Side-chain changes in a minibinder against a halobacterial Hth domain-containing protein

The target was an Hth domain-containing protein from Halobacteria, possibly a single domain of it.

Target sequence: MGDVEYDMPGKDRDEESGQYTDTYSAEAMLRAIRELGGLAGTSDVAEEVGCARDTAYKKLKKLQDENRVESRKVGGALVWHVVEGNE

Starting binder sequence: SFEEKAMRIYKGLLKESGIKARKLRLFYYQFMFQRQEVALFKGRDERKREEAIRKARRTLREFFEKTIKNNKSEEAKRLFKELEKLFEDFVSQ

Co-folded model of the target and the binder:
Amino acid sequence: MGDVEYDMPGKDRDEESGQYTDTYSAEAMLRAIRELGGLAGTSDVAEEVGCARDTAYKKLKKLQDENRVESRKVGGALVWHVVEGNE
Amino acid sequence: SFEEKAMRIYKGLLKESGIKARKLRLFYYQFMFQRQEVALFKGRDERKREEAIRKARRTLREFFEKTIKNNKSEEAKRLFKELEKLFEDFVSQ
Repeated sequence: MGDVEYDMPGKDRDEESGQYTDTYSAEAMLRAIRELGGLAGTSDVAEEVGCARDTAYKKLKKLQDENRVESRKVGGALVWHVVEGNE
Repeated sequence: SFEEKAMRIYKGLLKESGIKARKLRLFYYQFMFQRQEVALFKGRDERKREEAIRKARRTLREFFEKTIKNNKSEEAKRLFKELEKLFEDFVSQ
């Protein structure tokens, strides 16, 4: 399937969850980190995107595996930042 | 250690300042990341170390001007000044 990106029957449920438009895309995670000042905890990203913390974590881990974000322990918490330049 | 002293100041700000927790937390993460970069680049890349110092000072100055300067809590102002001094002492090592 996948030929209908915006099939409307499921779209009316809840805009905050965004189930059919992939509101929780990799680009949304990157944008959230940038909007939060370039560094953000998993919970901060989740709140900014409007998804569950575990969802944000899984997406951020995938981005890290792709070398698009990095994580670091900062102030006792795991925080994420966007990789700049060639890694 | 720097981290222990910074965490104590951060918790004091959370308790005394009325600053929204998310705003304070994002500031704290940004500042502590920049401090770690100062340490990381010491003896490895002096230009990046100097840039990290400038970024940390800017982060502190902007947060002071936007959030601390007009804060009604004198304890919040005192704690923030303590954080600034802690950073400058660290840089002077």

All structures and binding effects described here were predicted by computation, and none was measured in an experiment.

1. The Met32Val and Phe33Ser changes were predicted to compromise affinity for the target. In the binder's second helix, Phe33 had rested against target Leu39, Arg72, Val74 and His81, while Met32 only grazed target Val74. The variant could not be placed reliably on the target. Losing a large aromatic ring to a small polar serine was a plausible cause, though the two changes were not separated. The starting design remained the incumbent, the best design so far.

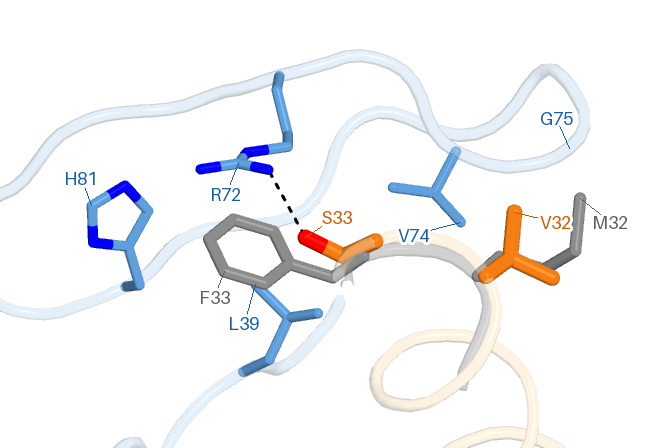
Binder Phe33Ser and Met32Val beside target Leu39, Arg72, Val74 and His81, with old side chains gray, new ones orange and target residues blue. Dashes in these pictures mark polar contacts in a single prediction; some don't hold up in repeat predictions, and the text doesn't count them.

2. When Arg25Lys, Tyr28Phe, Phe33Tyr and Ile68Leu were introduced into the binder, predicted binding weakened. Binder Arg25 had formed a salt bridge with target Asp44 and Phe33 had been well packed, whereas Tyr28 merely brushed target Gly75 and Ile68 had no stable target contact. No dependable bound structure emerged to show which change mattered. Each looked conservative, but lysine has less reach than arginine, and tyrosine adds a hydroxyl that needs room and a partner. None was kept.

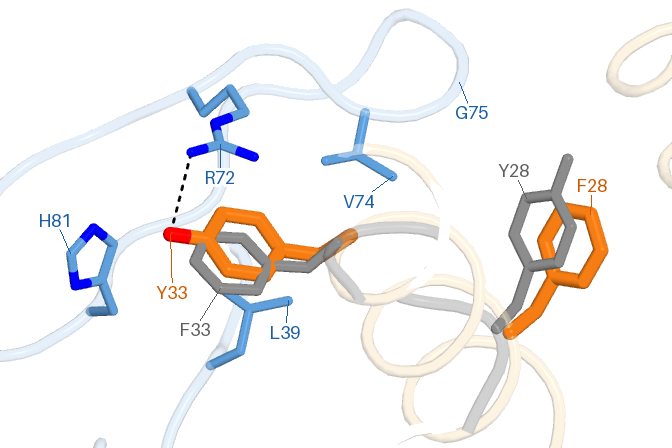
Binder Phe33Tyr and Tyr28Phe with target Leu39, Arg72, Val74, Gly75 and His81.

3. The bottom line on Gly12Lys and Tyr28Phe was essentially unaffected binding in the model. Binder position 12, in the first helix, engaged the target with neither residue, and position 28 lost only its faint touch on target Gly75. Elsewhere, binder Tyr29 gained packing against target Leu39 and Val74, while binder Phe33 left Val74 and binder Gln36 lost its hydrogen bond to target Arg72. These shifts may have cancelled out, and the incumbent stayed.

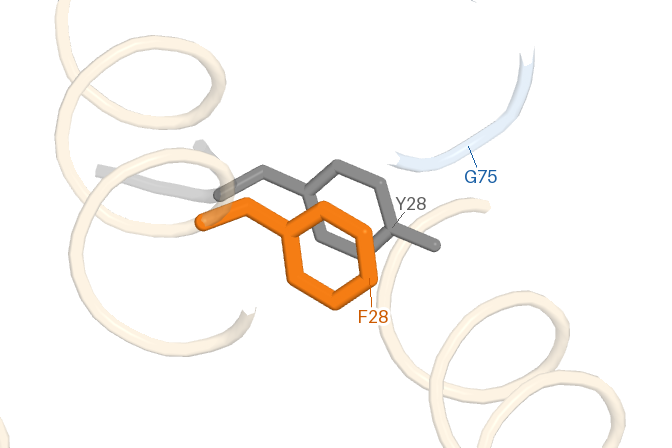
Binder Tyr28Phe next to target Gly75.

4. Following Arg22Tyr and Met32His, the binder was predicted to bind more weakly. Binder Arg22 had made salt bridges with Glu47 and Glu48 on a target helix, which a neutral tyrosine cannot do. That loss seemed a likelier cause than replacing the marginal Met32, but the variant's position on the target was too uncertain to check. Both changes were dropped.

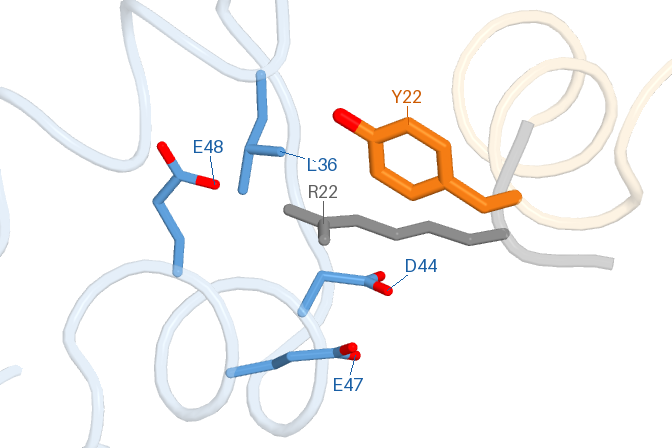
Binder Arg22Tyr with target Leu36, Asp44, Glu47 and Glu48.

5. Applied to the incumbent, Lys20Glu, Tyr29Gln, Gln30His and Phe64Tyr favored predicted binding. Binder Gln30 had hardly reached target loop residues Gly37 and Leu39, but His30 packed against both and hydrogen-bonded to their backbone. Histidine can suit such a loop because it combines a flat ring with polar nitrogens. Binder Gln29 kept the tyrosine's contact with target Val79 but not with Ala77, and binder positions 20 and 64 made no lasting target contact. All four changes entered the new incumbent.

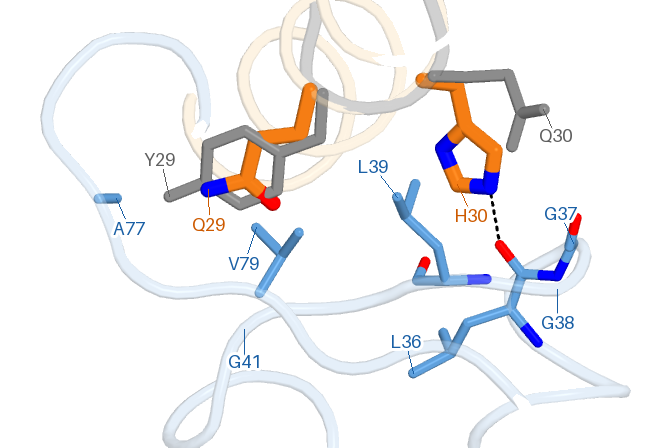
Binder Tyr29Gln and Gln30His with target Gly37, Leu39, Ala77 and Val79.

6. The Arg22Gly and Phe33Tyr changes severely compromised predicted affinity. In the incumbent, binder Arg22 paired with target Asp44, Glu47 and Glu48. Glycine offers nothing to this acidic patch and also tends to destabilize helices, while the tyrosine altered the ring lying against target Leu39, Arg72, Val74 and His81. With no credible complex to inspect, the loss could not be divided between them, and neither was retained.

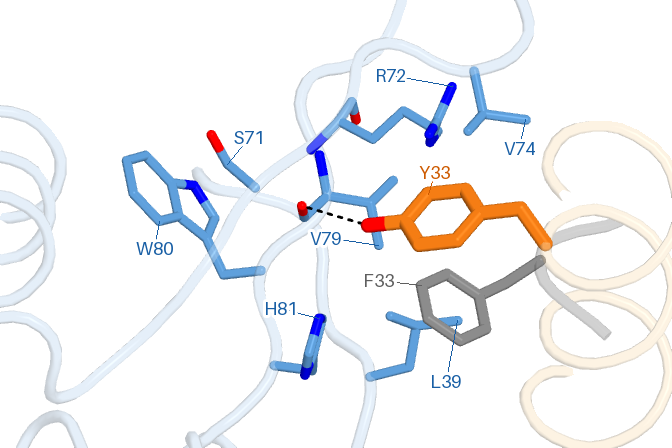
Binder Phe33Tyr among target Leu39, Arg72, Val74, Val79 and His81.

7. When Leu26Lys and Gln29Arg were introduced, modelled binding weakened sharply. Binder Leu26 had leaned on target Leu36 and Asp44, and binder Gln29 on target Val79. The variant found no well-defined position on the target. Although acidic residues lay nearby, both changes put positive charges at sites facing hydrocarbon side chains, where shedding their surrounding water would probably be costly. The incumbent was unchanged.

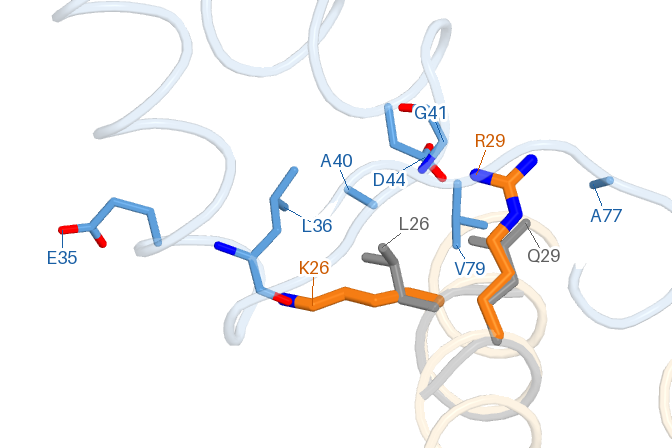
Binder Gln29Arg and Leu26Lys, overlaid on the earlier design's pose, with target Leu36, Asp44 and Val79.

8. For Gln29Tyr and His30Gln, the bottom line was poorer predicted binding. These changes restored two starting residues. Binder Tyr29 again covered target Ala77 as well as Val79, but binder Gln30 gave up the backbone hydrogen bonds and close packing at target Gly37 and Leu39. Because binder Glu20 and Tyr64 were still present, this comparison isolated a benefit from Gln29 and His30 as a pair, and the incumbent kept them.

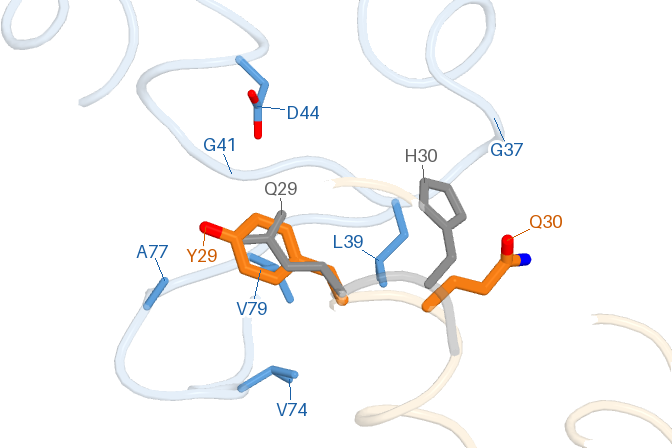
Binder Gln29Tyr and His30Gln with target Gly37, Leu39, Ala77 and Val79.

9. Following Phe33Trp and Glu37Arg, the binder was expected to bind far more weakly. Both positions had engaged target Arg72, binder Phe33 through packing and binder Glu37 through a salt bridge. Reversing the charge probably set two arginines against each other, and tryptophan may have been too bulky for the phenylalanine's site. No reliable bound arrangement was available to confirm either idea, and the variant was set aside.

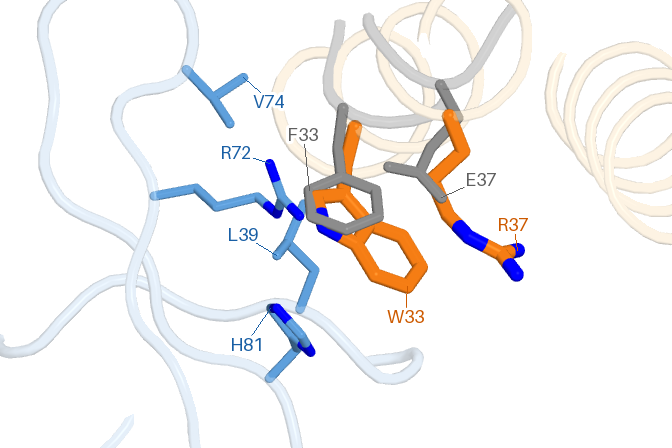
Binder Phe33Trp and Glu37Arg with target Leu39, Arg72, Val74 and His81.

10. Applied to the incumbent, Val38Ala and Thr59Ile favored computed binding. Neither binder position, in the second and third helices respectively, held a steady contact with the target before or after, and binder His30 even lost its hydrogen bond to the backbone of target Gly37. The contacts therefore did not explain the gain. An effect on the binder's own fold was conceivable, since alanine suits helices better than valine does. Both changes were carried forward.

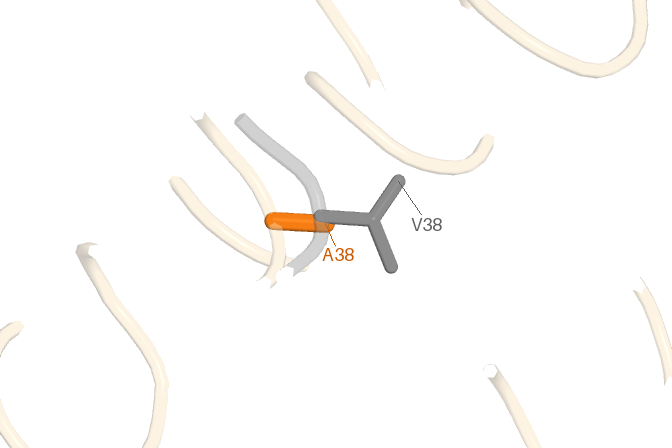
Binder Val38Ala, with no target residue near enough to be drawn.

11. The Leu26Ser and Gln36Glu changes greatly compromised predicted affinity. The short Ser26 lost the leucine's packing against target Leu36. Binder Gln36 had hydrogen-bonded to target Arg72 and the backbone of Lys73, but Glu36 only skimmed that strand despite its complementary charge, perhaps because glutamate lacks the amide's hydrogen-bond donor. Binder Arg22 also lost its salt bridge to target Glu48. The incumbent stood.

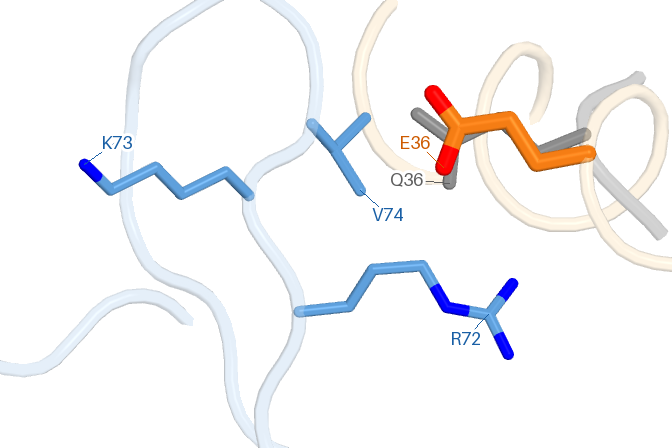
Binder Gln36Glu beside target Arg72, Lys73 and Val74.

12. When Met32Glu and Glu84Arg were introduced, predicted binding improved. Binder Glu32 packed against target Val74, which methionine had only brushed, a reminder that a charged side chain also has carbon atoms to pack with. Position 84, in the binder's fourth helix, had no persistent target contact in either form. The new packing was the visible candidate for the gain, though an indirect contribution from Arg84 remained possible. This variant became the incumbent.

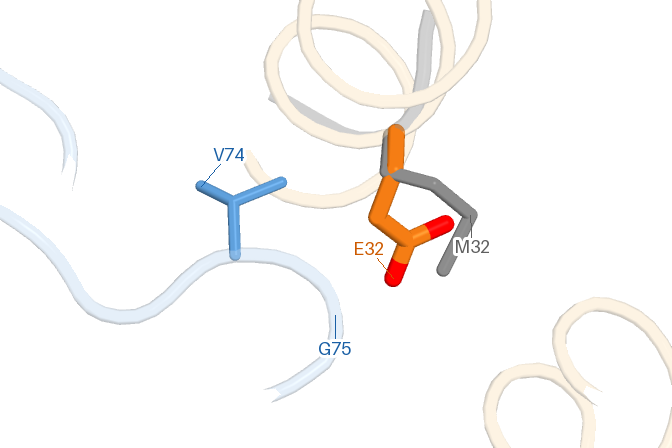
Binder Met32Glu with target Val74 and Gly75.

13. The net result of Gln29Tyr, His30Lys, Glu32Met and Arg44Lys was much poorer predicted binding. The incumbent's His30 hydrogen-bonded to the backbone of target Leu36 and Leu39, whereas the flexible Lys30 scarcely met the target loop. Binder Met32 drew back from target Val74, and binder loop position 44 stayed uninvolved. Binder Tyr29 added contact with target Ala77, apparently too little to offset the losses, and nothing was adopted.

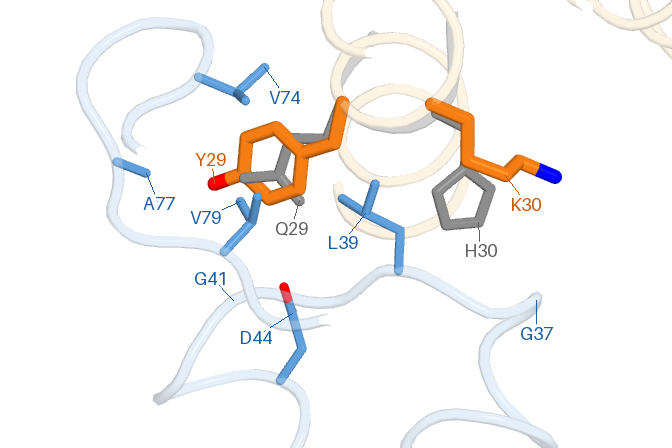
Binder Gln29Tyr and His30Lys with target Gly37, Leu39, Ala77 and Val79.

14. Following Arg25Ser, Gln29Met, Gln36Ala and Glu37Asp, the binder bound far more weakly in the model, and its placement became uncertain. Serine could not replace binder Arg25's salt bridge to target Asp44, nor alanine the hydrogen bonds from binder Gln36 to target Arg72 and Lys73. Binder Asp37 kept its charge but had less reach toward Arg72, and Met29 altered the residue facing target Val79. The combined loss of polar links probably mattered, and the variant was discarded.

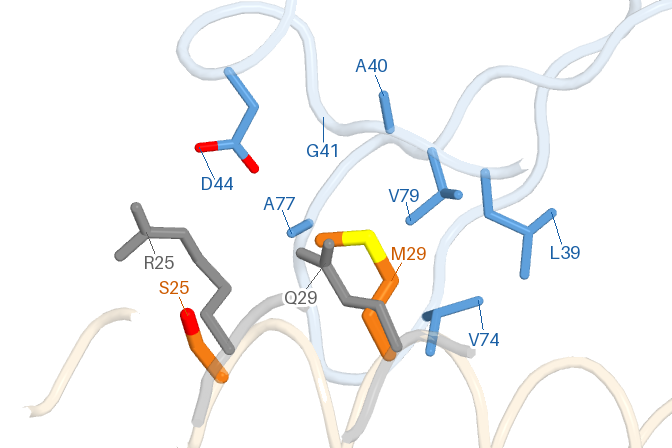
Binder Gln29Met and Arg25Ser with target Leu39, Asp44, Ala77 and Val79.

15. Applied to the incumbent, Leu26Trp and Glu32Gln strongly disfavored predicted binding. Binder Trp26 hydrogen-bonded to the backbone of target Leu36 but lost the leucine's packing there, and binder Gln32 made only glancing contact with target Val74. The salt bridge from binder Arg22 to target Glu48 also disappeared, possibly disturbed by the large ring one helical turn away. One new hydrogen bond seemed a poor exchange, and the incumbent remained.

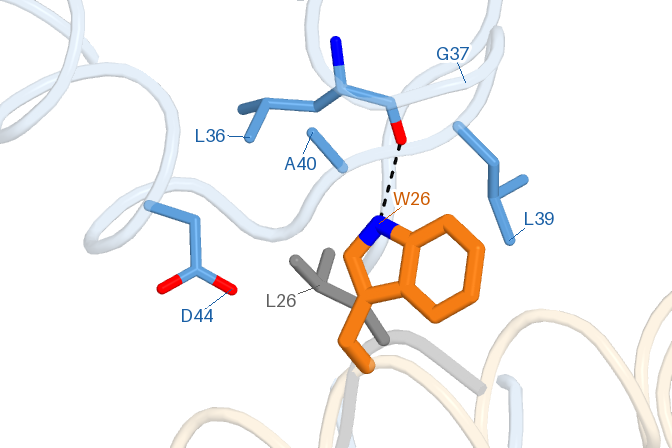
Binder Leu26Trp with target Leu36, Gly37, Leu39, Ala40 and Asp44.

16. The Arg22Lys, Arg25Asn, Gln29Tyr and His30Gln changes heavily compromised computed affinity. Binder Lys22 paired only with target Glu47, where arginine had also reached Asp44 and Glu48, and binder Asn25 lost the other link to Asp44. Binder Tyr29 packed more broadly, Gln30 kept some hold on the target loop and Leu26 gained contact with target Gly37. However, binder Phe33 slipped off target Val74 and binder Gln36 lost its bond to target Arg72. Extra packing apparently could not replace the charge pairing, so none was kept.

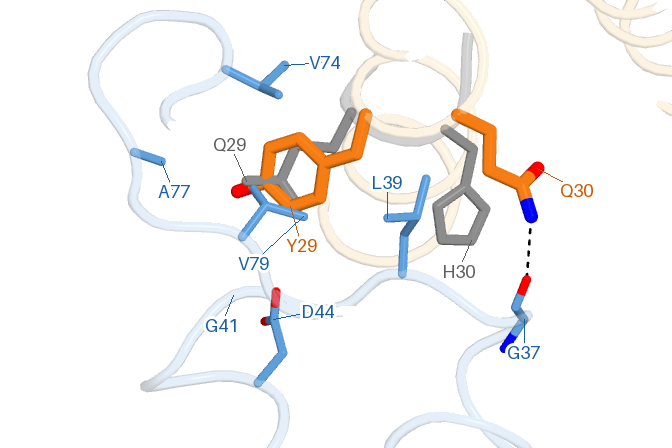
Binder Gln29Tyr and His30Gln with target Gly37, Leu39, Val74, Ala77 and Val79.

17. When Glu3Gln, Arg22Leu, Arg25Val and Gln29Val were introduced, predicted binding fell steeply. Binder Glu3 had made no regular target contact and Gln29 had lain against target Val79, while the two arginines had supplied the salt bridges to the target's acidic helix. Hydrophobic replacements would leave those carboxylates unpartnered, a likely reason that no convincing complex was obtained. The incumbent was retained.

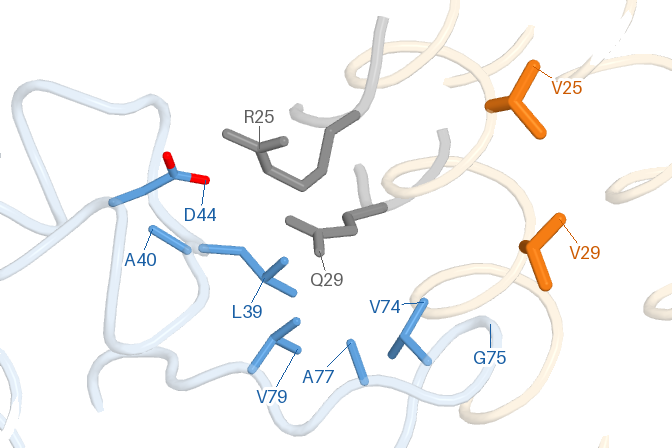
Binder Gln29Val and Arg25Val, overlaid on the earlier design's pose, with target Asp44, Ala77 and Val79.

18. The bottom line on Gln29Tyr, His30Phe, Glu32Met and Phe33Tyr was much poorer modelled binding. Binder Phe30 still packed against target Gly37 and Leu39 but could not make histidine's hydrogen bonds to the backbone. Otherwise the contacts explained little: binder Tyr29 added target Ala77, Met32 held target Val74, Tyr33 traded Val74 for a hydrogen bond to target His81, and Gln36 gained packing against target Arg72. The missing backbone bonds may have contributed, and the changes were rejected.

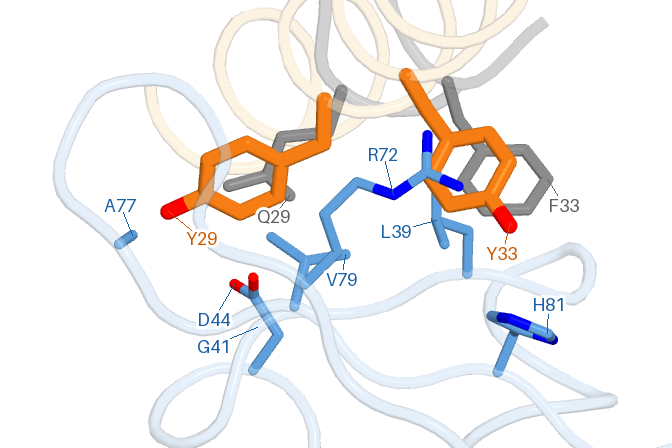
Binder Phe33Tyr and Gln29Tyr with target Leu39, Arg72, Ala77, Val79 and His81.

The best design overall was variant 12, which carried Lys20Glu, Tyr29Gln, Gln30His, Met32Glu, Val38Ala, Thr59Ile, Phe64Tyr and Glu84Arg. It was predicted to bind far better than the starting design, and its interface was modelled with confidence.

Final binder sequence: SFEEKAMRIYKGLLKESGIEARKLRLFYQHFEFQRQEAALFKGRDERKREEAIRKARRILREFYEKTIKNNKSEEAKRLFKELRKLFEDFVSQ

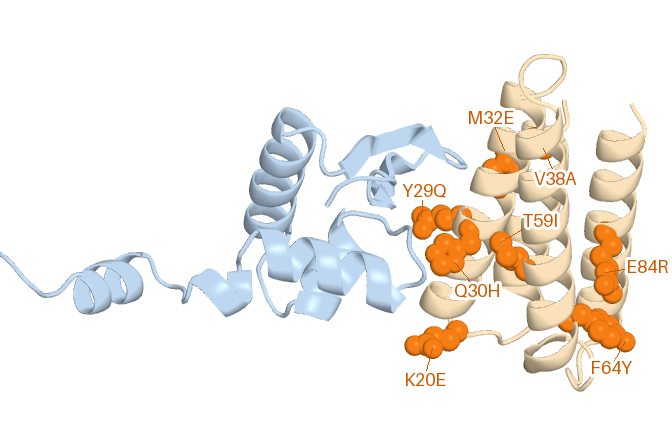
The whole final complex, with the target pale blue, the binder pale orange and side chains that differ from the start as orange spheres.

The predictions favored an interface carried by the binder's second helix, with Met7 from the first helix resting on target Gly75. At one end, they favored arginines at binder positions 22 and 25, facing the acidic patch of target Asp44, Glu47 and Glu48. In the middle, they favored a medium-sized hydrophobic leucine at 26 against target Leu36, glutamine at 29 over target Val79, and histidine at 30, able both to pack against the target loop and to hydrogen-bond to backbone. At the other end, they favored glutamate at 32 against target Val74, phenylalanine at 33 among target Leu39, Arg72, Val74 and His81, a glutamine amide at 36 bonding to target Arg72 and the Lys73 backbone, and glutamate at 37 pairing with Arg72.

The predictions disfavored variants that replaced either arginine, put a charged, small or bulky residue at 26, exchanged His30 or Phe33, or disturbed the polar links to target Arg72. Because changes always came in groups, these preferences were firmer for combinations than for single residues. Across them, broader aromatic packing did not rescue predicted binding once salt bridges or hydrogen bonds to the target's backbone had been given up.